Heavy-chain substitutions in an antibody Fv against a DUF1508 protein

The target was a DUF1508 domain-containing protein from Gammaproteobacteria.

Target sequence: MVMFWPVQQELNCINGDGSILGKIQFDAKHNTYVFSADNEQVVLSASEDASIKQKLAKLVSGHEIIPMQDDD

Starting Fv: VH: QITLKESGPTLVKPTQTLTLTCSFSGFSLLGTIYDVGWIRQPPGKALEWLALIDFLDRPSHTTSLKTRLTISKDTSKNQVVLTMTNMDPVDTATYYCARLQIPITTKTLRDMIWGQGTTVTVSS VL: ELVLTQPPSVSAAPGQKVTISCSGSSSKMRSLAISWYQQLPGTAPKLLIYDNNKRRSGIPDRFSGSKSGTSATLGITGLQTGDEADYYCGTYDSSVWGMVFGGGTELTVL

Modelled complex:
């Protein structure tokens, strides 16, 4: 019997004016969460970089989870 | 003001294990977005990178010393610890810890704050 | 493995300009950002330049950096006796999660 379980969950990272900065996804190869910029031209402000790093740290430590489904 | 201070033994005998501690003042390791690294400098010689622990608590070590180095973070004590096994007289150096700012998109060094350094002599 | 090569020493008179080179052993250097460090005698290094040519806050504009291909240069104008120090280039290499430093250059102000 083979079971298939979703291991990838993602969060869109959106700045205060609604522009997409990128997304956070689970990286099953390395068993961790990673940020991918929306494109190569994205430049994060210092506060945007800090917020994304803090979110990654909470996800990696297990203090937060990515909610499943229900695309709002 | 952010300061880093290295502490540990100043004299170690060959084959012993060295344990160095980097203590932070004016800055908290808990929930930090910064990486912490260790560098050494033998007397009169160049800087040599040793190890890093990143903001996600993932360690890395210079290849030539990987089997001898352990780096860890203790947020309750606000400290980073470097352990180096099987010390030899050639490991005599000043050891520095440093705080690195590496933005997640560029992955390039943006800032680096060094401790004052601690000198370790390995001799019989 | 990337190696950064610097001249062992350079010298110039007060008021003059000096440049310190940093040559990379690999084309990998083209995609890496070079930083520069000053180590005054008996002290810890301090960051001068990041991202090839950007000065850290508080660093005088007499210090400048540039990079072309696999070579980087630190320029110091209006030399002062207080500039007498060892200078290192370095880079953070994300593929190995670590820093690489050059061998250092001893600047003497005569």
């Amino acid at each position: 019997m083979v079971m298939f379980w979703p291991v990838q969950q993602e969060l869109n990272c959106i700045n205060g004016d609604g522009s997409i900065l990128g997304k956070i996804q689970f990286d099953a190869k390395h068993n961790t969460y990673v940020f991918s910029a929306d494109n190569e031209q994205v430049v994060l402000s210092a506060s945007e970089d800090a917020s994304i790093k803090q979110k990654l740290a909470k996800l990696v430590s297990g203090h937060e989870i990515i909610p499943m489904q229900d695309d709002d | 003001q952010i300061t880093l201070k290295e502490s540990g033994p100043t004299l170690v005998k060959p084959t012993q294990t060295l344990t160095l501690t980097c203590s932070f003042s004016g800055f908290s390791l808990l929930g930090t977005i910064y990486d912490v690294g260790w560098i050494r400098q033998p007397p009169g010689k160049a800087l040599e990178w040793l190890a890093l622990i990143d903001f996600l608590d993932r360690p890395s070590h210079t290849t030539s010393l990987k089997t001898r180095l352990t780096i860890s973070k203790d947020t309750s004590k606000n400290q980073v610890v470097l352990t180096m096994t099987n010390m030899d007289p050639v490991d005599t150096a000043t050891y520095y810890c440093a705080r690195l700012q590496i933005p997640i998109t560029t992955k390039t060094l943006r800032d680096m704050i060094w401790g004052q350094g601690t000198t370790v002599t390995v001799s019989s | 493995e990337l190696v950064l090569t610097q001249p062992p020493s350079v010298s110039a008179a007060p008021g003059q300009k000096v440049t310190i080179s940093c040559s990379g052993s690999s084309s990998k250097m083209r995609s890496l950002a070079i930083s520069w460090y000053q180590q005054l005698p008996g002290t810890a290094p301090k960051l001068l330049i990041y991202d090839n040519n950007k000065r850290r806050s508080g660093i005088p504009d007499r210090f400048s950096g540039s990079k072309s291909g696999t070579s980087a240069t630190l320029g110091i104008t209006g030399l002062q006796t207080g500039d007498e120090a060892d200078y290192y280039c370095g880079t953070y290499d994300s593929s190995v999660w670590g820093m690489v430093f050059g061998g250092g250059t001893e600047l003497t102000v005569l």

All structures and binding effects described here were predicted by computation, and none was measured.

The first mutant was H:Phe55→Leu in CDR-H2 (H: marks the antibody's heavy chain, unprefixed residues are the target's, and numbering is sequential along each chain). The phenylalanine had rested against the target's helical residues Lys53 and Leu56. By the score, the mutant was far inferior to the start, which remained the running best. It could not be placed on the target with confidence, suggesting that a smaller, branched hydrophobe was a poor substitute for the flat ring.

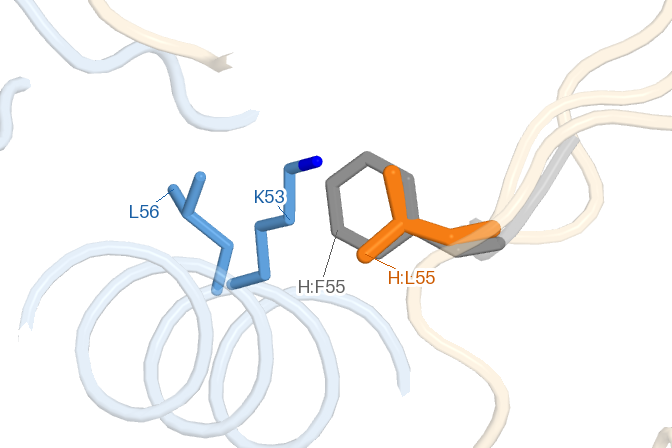
H:Phe55→Leu beside Lys53 and Leu56, with the old side chain in gray, the new one in orange and target residues in blue. The close-ups each come from a single predicted structure, whose polar contacts are dashed; the text counts only contacts that most of the models share.

H:Phe55→Ser replaced the same ring over Lys53 and Leu56 with a small polar group. This too was far inferior by the score, and no reliable binding mode emerged. Serine probably offered too little surface to cover the leucine and the lysine's hydrocarbon stem.

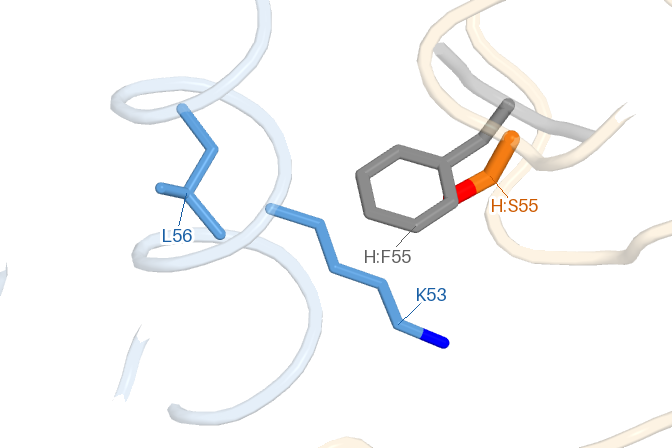
H:Phe55→Ser with target Lys53 and Leu56.

Next door, H:Leu56→Asn changed a residue that sat on the target's Leu56, Ala57 and Val60. The score rated it far inferior to the running best, and its placement was uncertain. Asparagine is close to leucine in size, so the likely problem was a polar amide facing a nonpolar patch.

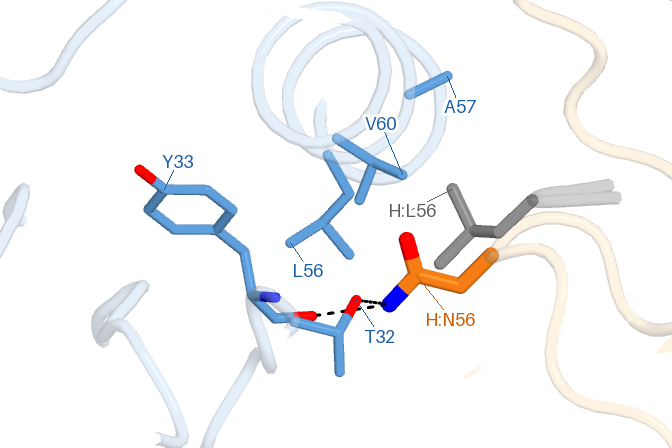
H:Leu56→Asn with target Thr32, Tyr33, Leu56, Ala57 and Val60.

In CDR-H1, H:Ile33→Thr altered a residue that touched Ala50 and Lys53 and made a backbone hydrogen bond to Lys53. The mutant was about level by the score and was not kept. Threonine preserved those interactions and also touched Gln54. Both side chains are beta-branched, which may explain why the exchange was tolerated.

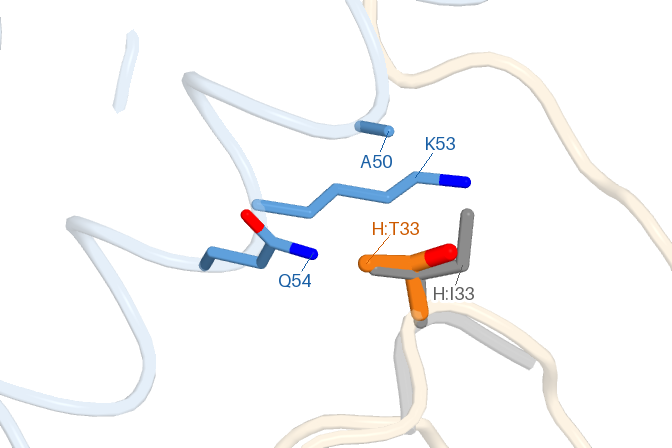
H:Ile33→Thr with target Ala50, Lys53 and Gln54.

H:Arg58→Tyr changed a CDR-H2 residue that had no consistent contact with the target. It was neither superior nor inferior by the score, so the start remained the running best. The tyrosine hydrogen-bonded to Thr32 and lay against Thr32 and Val60, but these added contacts apparently brought little net benefit.

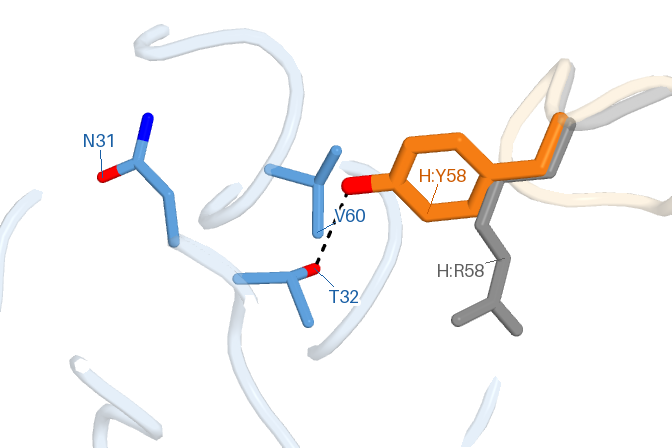
H:Arg58→Tyr with target Asn31, Thr32 and Val60.

H:Gly31→Phe put a large side chain in CDR-H1, where glycine had only grazed Gln54. This mutant was superior by the score and became the running best. The ring lay against Ala57, Lys58 and His63, where the target's helix gives way to a loop. It probably helped by covering surface that glycine could not reach.

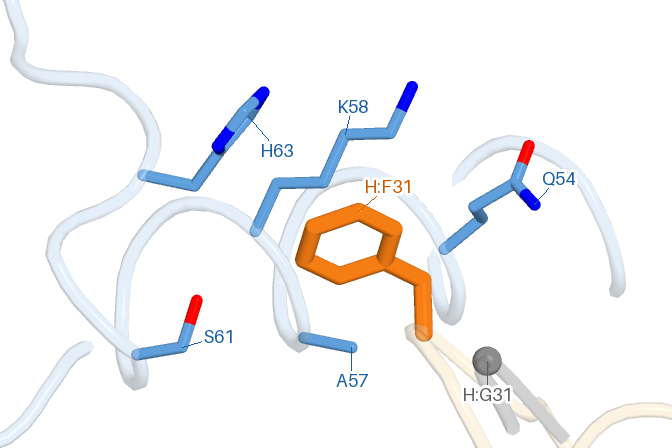
H:Gly31→Phe with target Gln54, Ala57, Lys58, Ser61 and His63.

On that background, H:Phe31→Gln exchanged the ring on Ala57, Lys58 and His63 for a flexible amide. The result was inferior by the score, and phenylalanine stayed. Glutamine still touched Lys58, and it formed a hydrogen bond to His63 and a backbone hydrogen bond to Gln54. Such bonds must compete with water, so they may have been worth less than the aromatic packing they replaced.

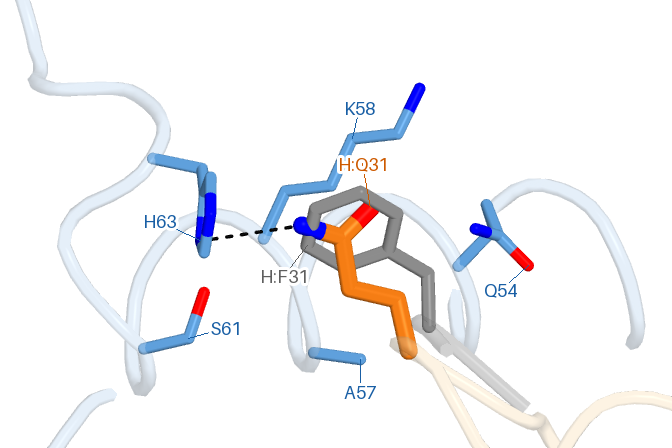
H:Phe31→Gln with target Gln54, Ala57, Lys58, Ser61 and His63.

A double mutant combined H:Leu56→Glu with H:Ile104→Val. The leucine had covered target Leu56, Ala57 and Val60, while the isoleucine, in CDR-H3, had touched Phe35 and Lys53 and made a backbone hydrogen bond to Asp49. The pair was far inferior by the score and was dropped, with no dependable model of the complex. A charge on the nonpolar patch was a plausible cause, given the asparagine result, but the effect of shortening H:Ile104 could not be separated from it.

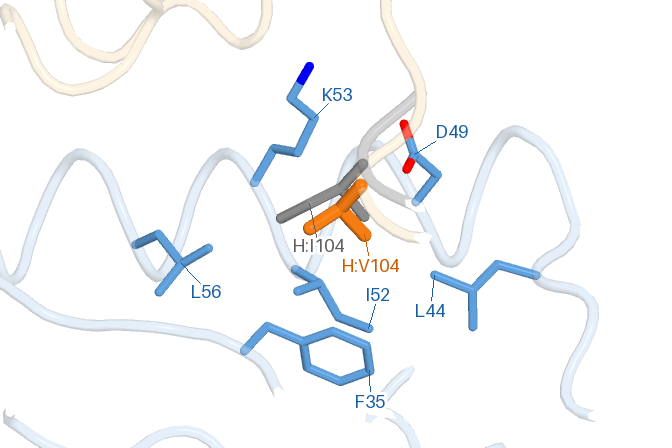
H:Ile104→Val with target Phe35, Leu44, Asp49, Ile52, Lys53 and Leu56.

H:Phe55→Leu was then tried with H:Phe31 present, again removing the ring from Lys53 and Leu56. By the score it was far inferior to the running best. This time the complex could be modelled: the new leucine touched Lys53 but missed target Leu56, and H:Ile104 lost its own contact with Lys53. The ring therefore seemed both to span this part of the helix and to support the nearby CDR-H3 packing.

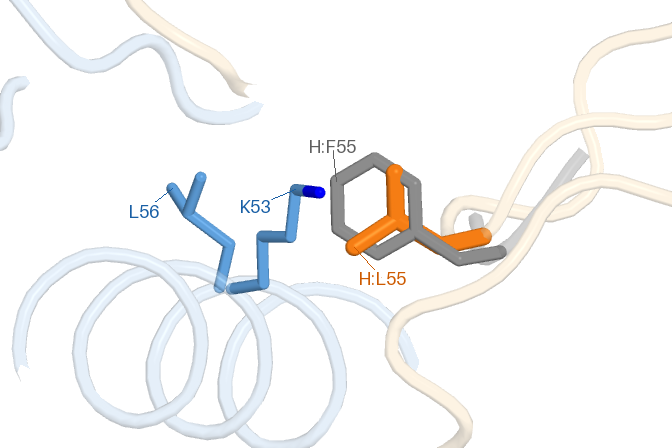
H:Phe55→Leu with target Lys53 and Leu56.

H:Phe31→Thr and H:Leu56→His came together, replacing the ring on Ala57, Lys58 and His63 and the leucine on target Leu56, Ala57 and Val60. The mutant proved far inferior by the score and had no trustworthy position on the target. Both substitutions put more polar groups where hydrophobic ones had packed, so either or both could have been responsible.

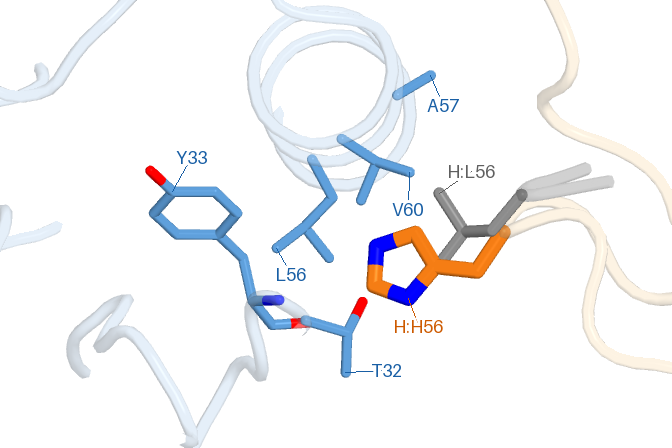
H:Leu56→His with target Thr32, Tyr33, Leu56, Ala57 and Val60.

H:Leu56→Tyr, made alone, presented a larger aromatic side chain to the Leu56, Ala57 and Val60 patch. The score placed it far inferior to the running best. Tyrosine still touched Leu56 and Val60 and hydrogen-bonded to the backbone of Tyr33, but the Ala57 contact was gone. Taken with the other variants here, this suggested a site suited to a compact aliphatic group, where an extra hydrogen bond could not make up for a poorer fit.

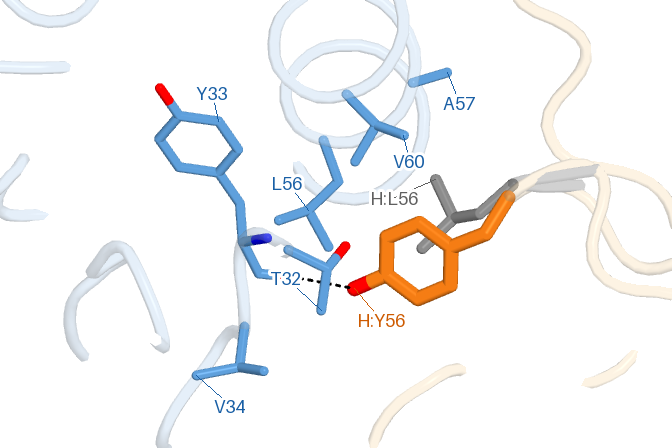
H:Leu56→Tyr with target Thr32, Tyr33, Val34, Leu56, Ala57 and Val60.

The next mutant paired H:Ile33→Glu with H:Leu56→Tyr. In the running best, the isoleucine touched Ala50, Lys53 and Gln54 and had its backbone bond to Lys53, while the leucine occupied its usual patch. This combination was far inferior by the score, and its binding mode was unresolved. The tyrosine alone had already caused a large drop, so little could be concluded about the glutamate except that it provided no rescue.

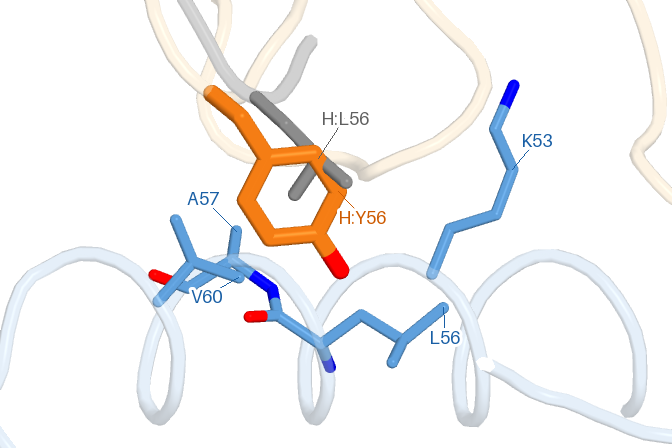
H:Leu56→Tyr, with the mutant laid onto the earlier design's pose, beside target Lys53, Leu56, Ala57 and Val60.

H:Gln101→Asp introduced a negative charge in CDR-H3, at a position without any persistent target contact. It was superior by the score and joined H:Phe31 in the running best. The aspartate lay near the target's Asp49, a pairing of like charges that would not itself explain a gain. However, H:Arg110 now formed a salt bridge with Asp49. The benefit may have been indirect, with the aspartate helping to position that arginine or the loop around it.

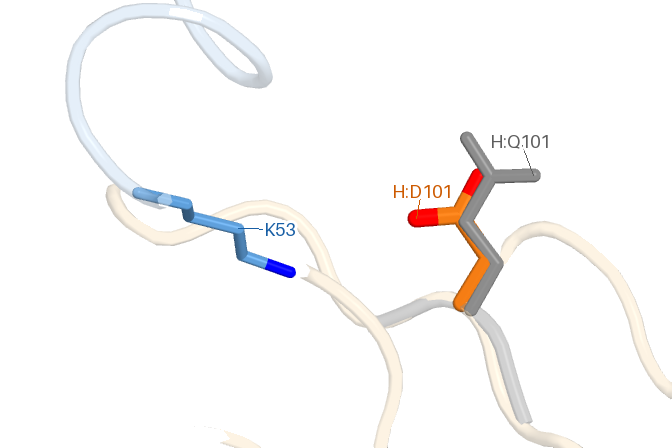
H:Gln101→Asp with target Lys53.

H:Thr32→Ile and H:Ile33→Gln changed adjacent CDR-H1 residues. The threonine had only brushed Ala57, whereas the isoleucine lay against Ala50, Lys53 and Gln54. By the score the double mutant was far inferior, and it was set aside. H:Ile32 now contacted Lys53, Gln54 and Ala57, H:Gln33 retained Ala50 and the backbone bond to Lys53, and H:Ile104 picked up Ile52. Meanwhile, H:Phe31 lost its contacts with Ala57, Lys58 and His63. The pair probably rearranged the loop, gaining local packing at the expense of a more valuable aromatic contact.

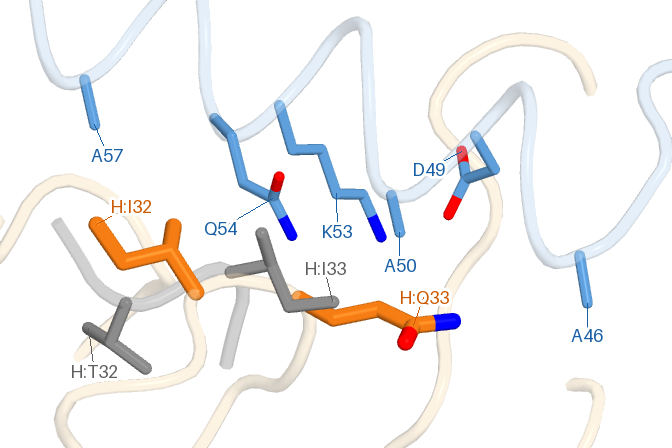
H:Thr32→Ile and H:Ile33→Gln with target Ala46, Asp49, Ala50, Lys53, Gln54 and Ala57.

H:Pro103→Ser replaced a CDR-H3 proline that made only glancing contact with Asp49 and Lys53. It was roughly tied with the running best by the score, so proline stayed. Serine was just as lightly engaged, but its neighbors changed. H:Asp101 gained a salt bridge to Lys53 and H:Ile104 packed against Asp49, while H:Arg110 came near the like charge of Lys53 and H:Ile33 lost its backbone bond to that lysine. These gains and losses may have cancelled out.

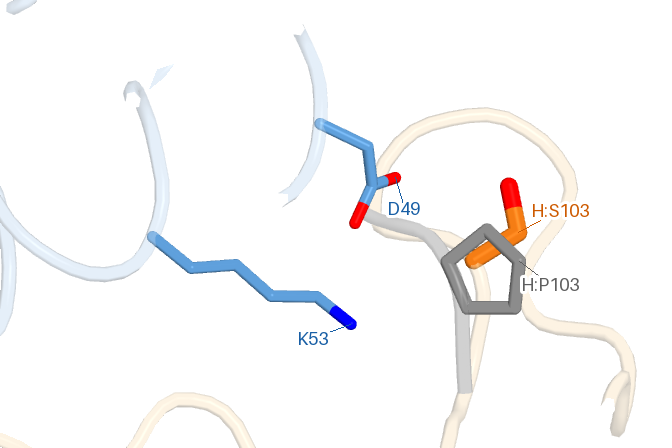
H:Pro103→Ser with target Asp49 and Lys53.

H:Ile33→Val was combined with H:Thr105→Ile. The old isoleucine had contacted Ala50, Lys53 and Gln54, and the threonine, in CDR-H3, had touched only Leu44. The mutant was superior by the score and became the running best. Valine kept the contacts at its position, including the backbone bond to Lys53, while H:Ile105 reached Phe35, Ala37 and Val42 as well as Leu44. H:Phe31 no longer touched Ala57. Fuller coverage of the hydrophobic strand and loop surface was a likely reason for the gain, although neither substitution was tested alone.

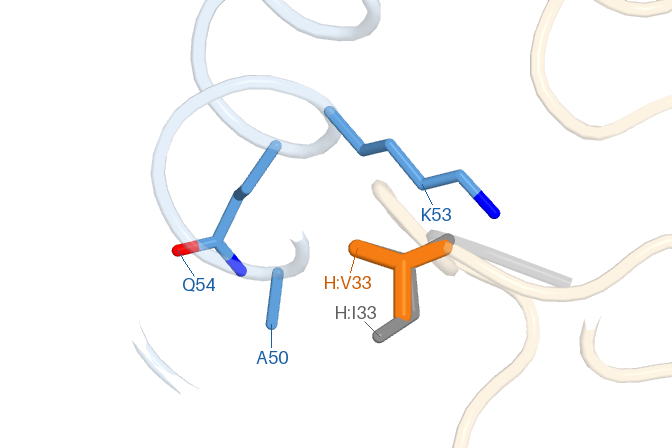
H:Ile33→Val with target Ala50, Lys53 and Gln54.

That mutant was the best overall and was far superior to the start by the score. It carried H:Gly31→Phe, H:Ile33→Val, H:Gln101→Asp and H:Thr105→Ile with an unchanged light chain, and its interface was predicted with confidence.

Final Fv: VH: QITLKESGPTLVKPTQTLTLTCSFSGFSLLFTVYDVGWIRQPPGKALEWLALIDFLDRPSHTTSLKTRLTISKDTSKNQVVLTMTNMDPVDTATYYCARLDIPIITKTLRDMIWGQGTTVTVSS VL: ELVLTQPPSVSAAPGQKVTISCSGSSSKMRSLAISWYQQLPGTAPKLLIYDNNKRRSGIPDRFSGSKSGTSATLGITGLQTGDEADYYCGTYDSSVWGMVFGGGTELTVL

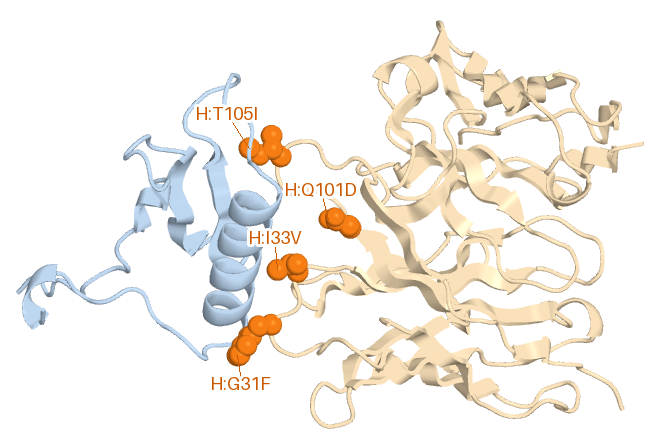
The whole final complex, with the target in pale blue, the binder in pale orange and side chains that differ from the start as orange spheres.

For this target, the predictions favored hydrophobic heavy-chain contacts along the helix from Ala50 to Val60. CDR-H2 was especially demanding: it needed the aromatic H:Phe55 over Lys53 and Leu56, and the compact aliphatic H:Leu56 on the Leu56, Ala57 and Val60 patch. In CDR-H1, the predictions preferred the ring of H:Phe31 against Lys58 and His63, and accepted isoleucine, threonine or valine at H:33, all of them beta-branched.

In CDR-H3, the favored design had H:Ile104 on Phe35 and Lys53, with H:Ile105 covering Phe35, Ala37, Val42 and Leu44. Its polar contacts centered on Lys53, which took backbone hydrogen bonds from H:Val33 and H:Ile102, and on Asp49, which bonded to the backbone of H:Ile104 and paired with H:Arg110 once H:Asp101 was present.

The predictions argued against smaller, nonaromatic side chains at H:55, polar or bulky ones at H:56, and CDR-H1 changes that pulled H:Phe31 off the target. Added hydrogen bonds were not enough to improve predicted binding, especially where they came at the cost of well-fitted hydrophobic packing.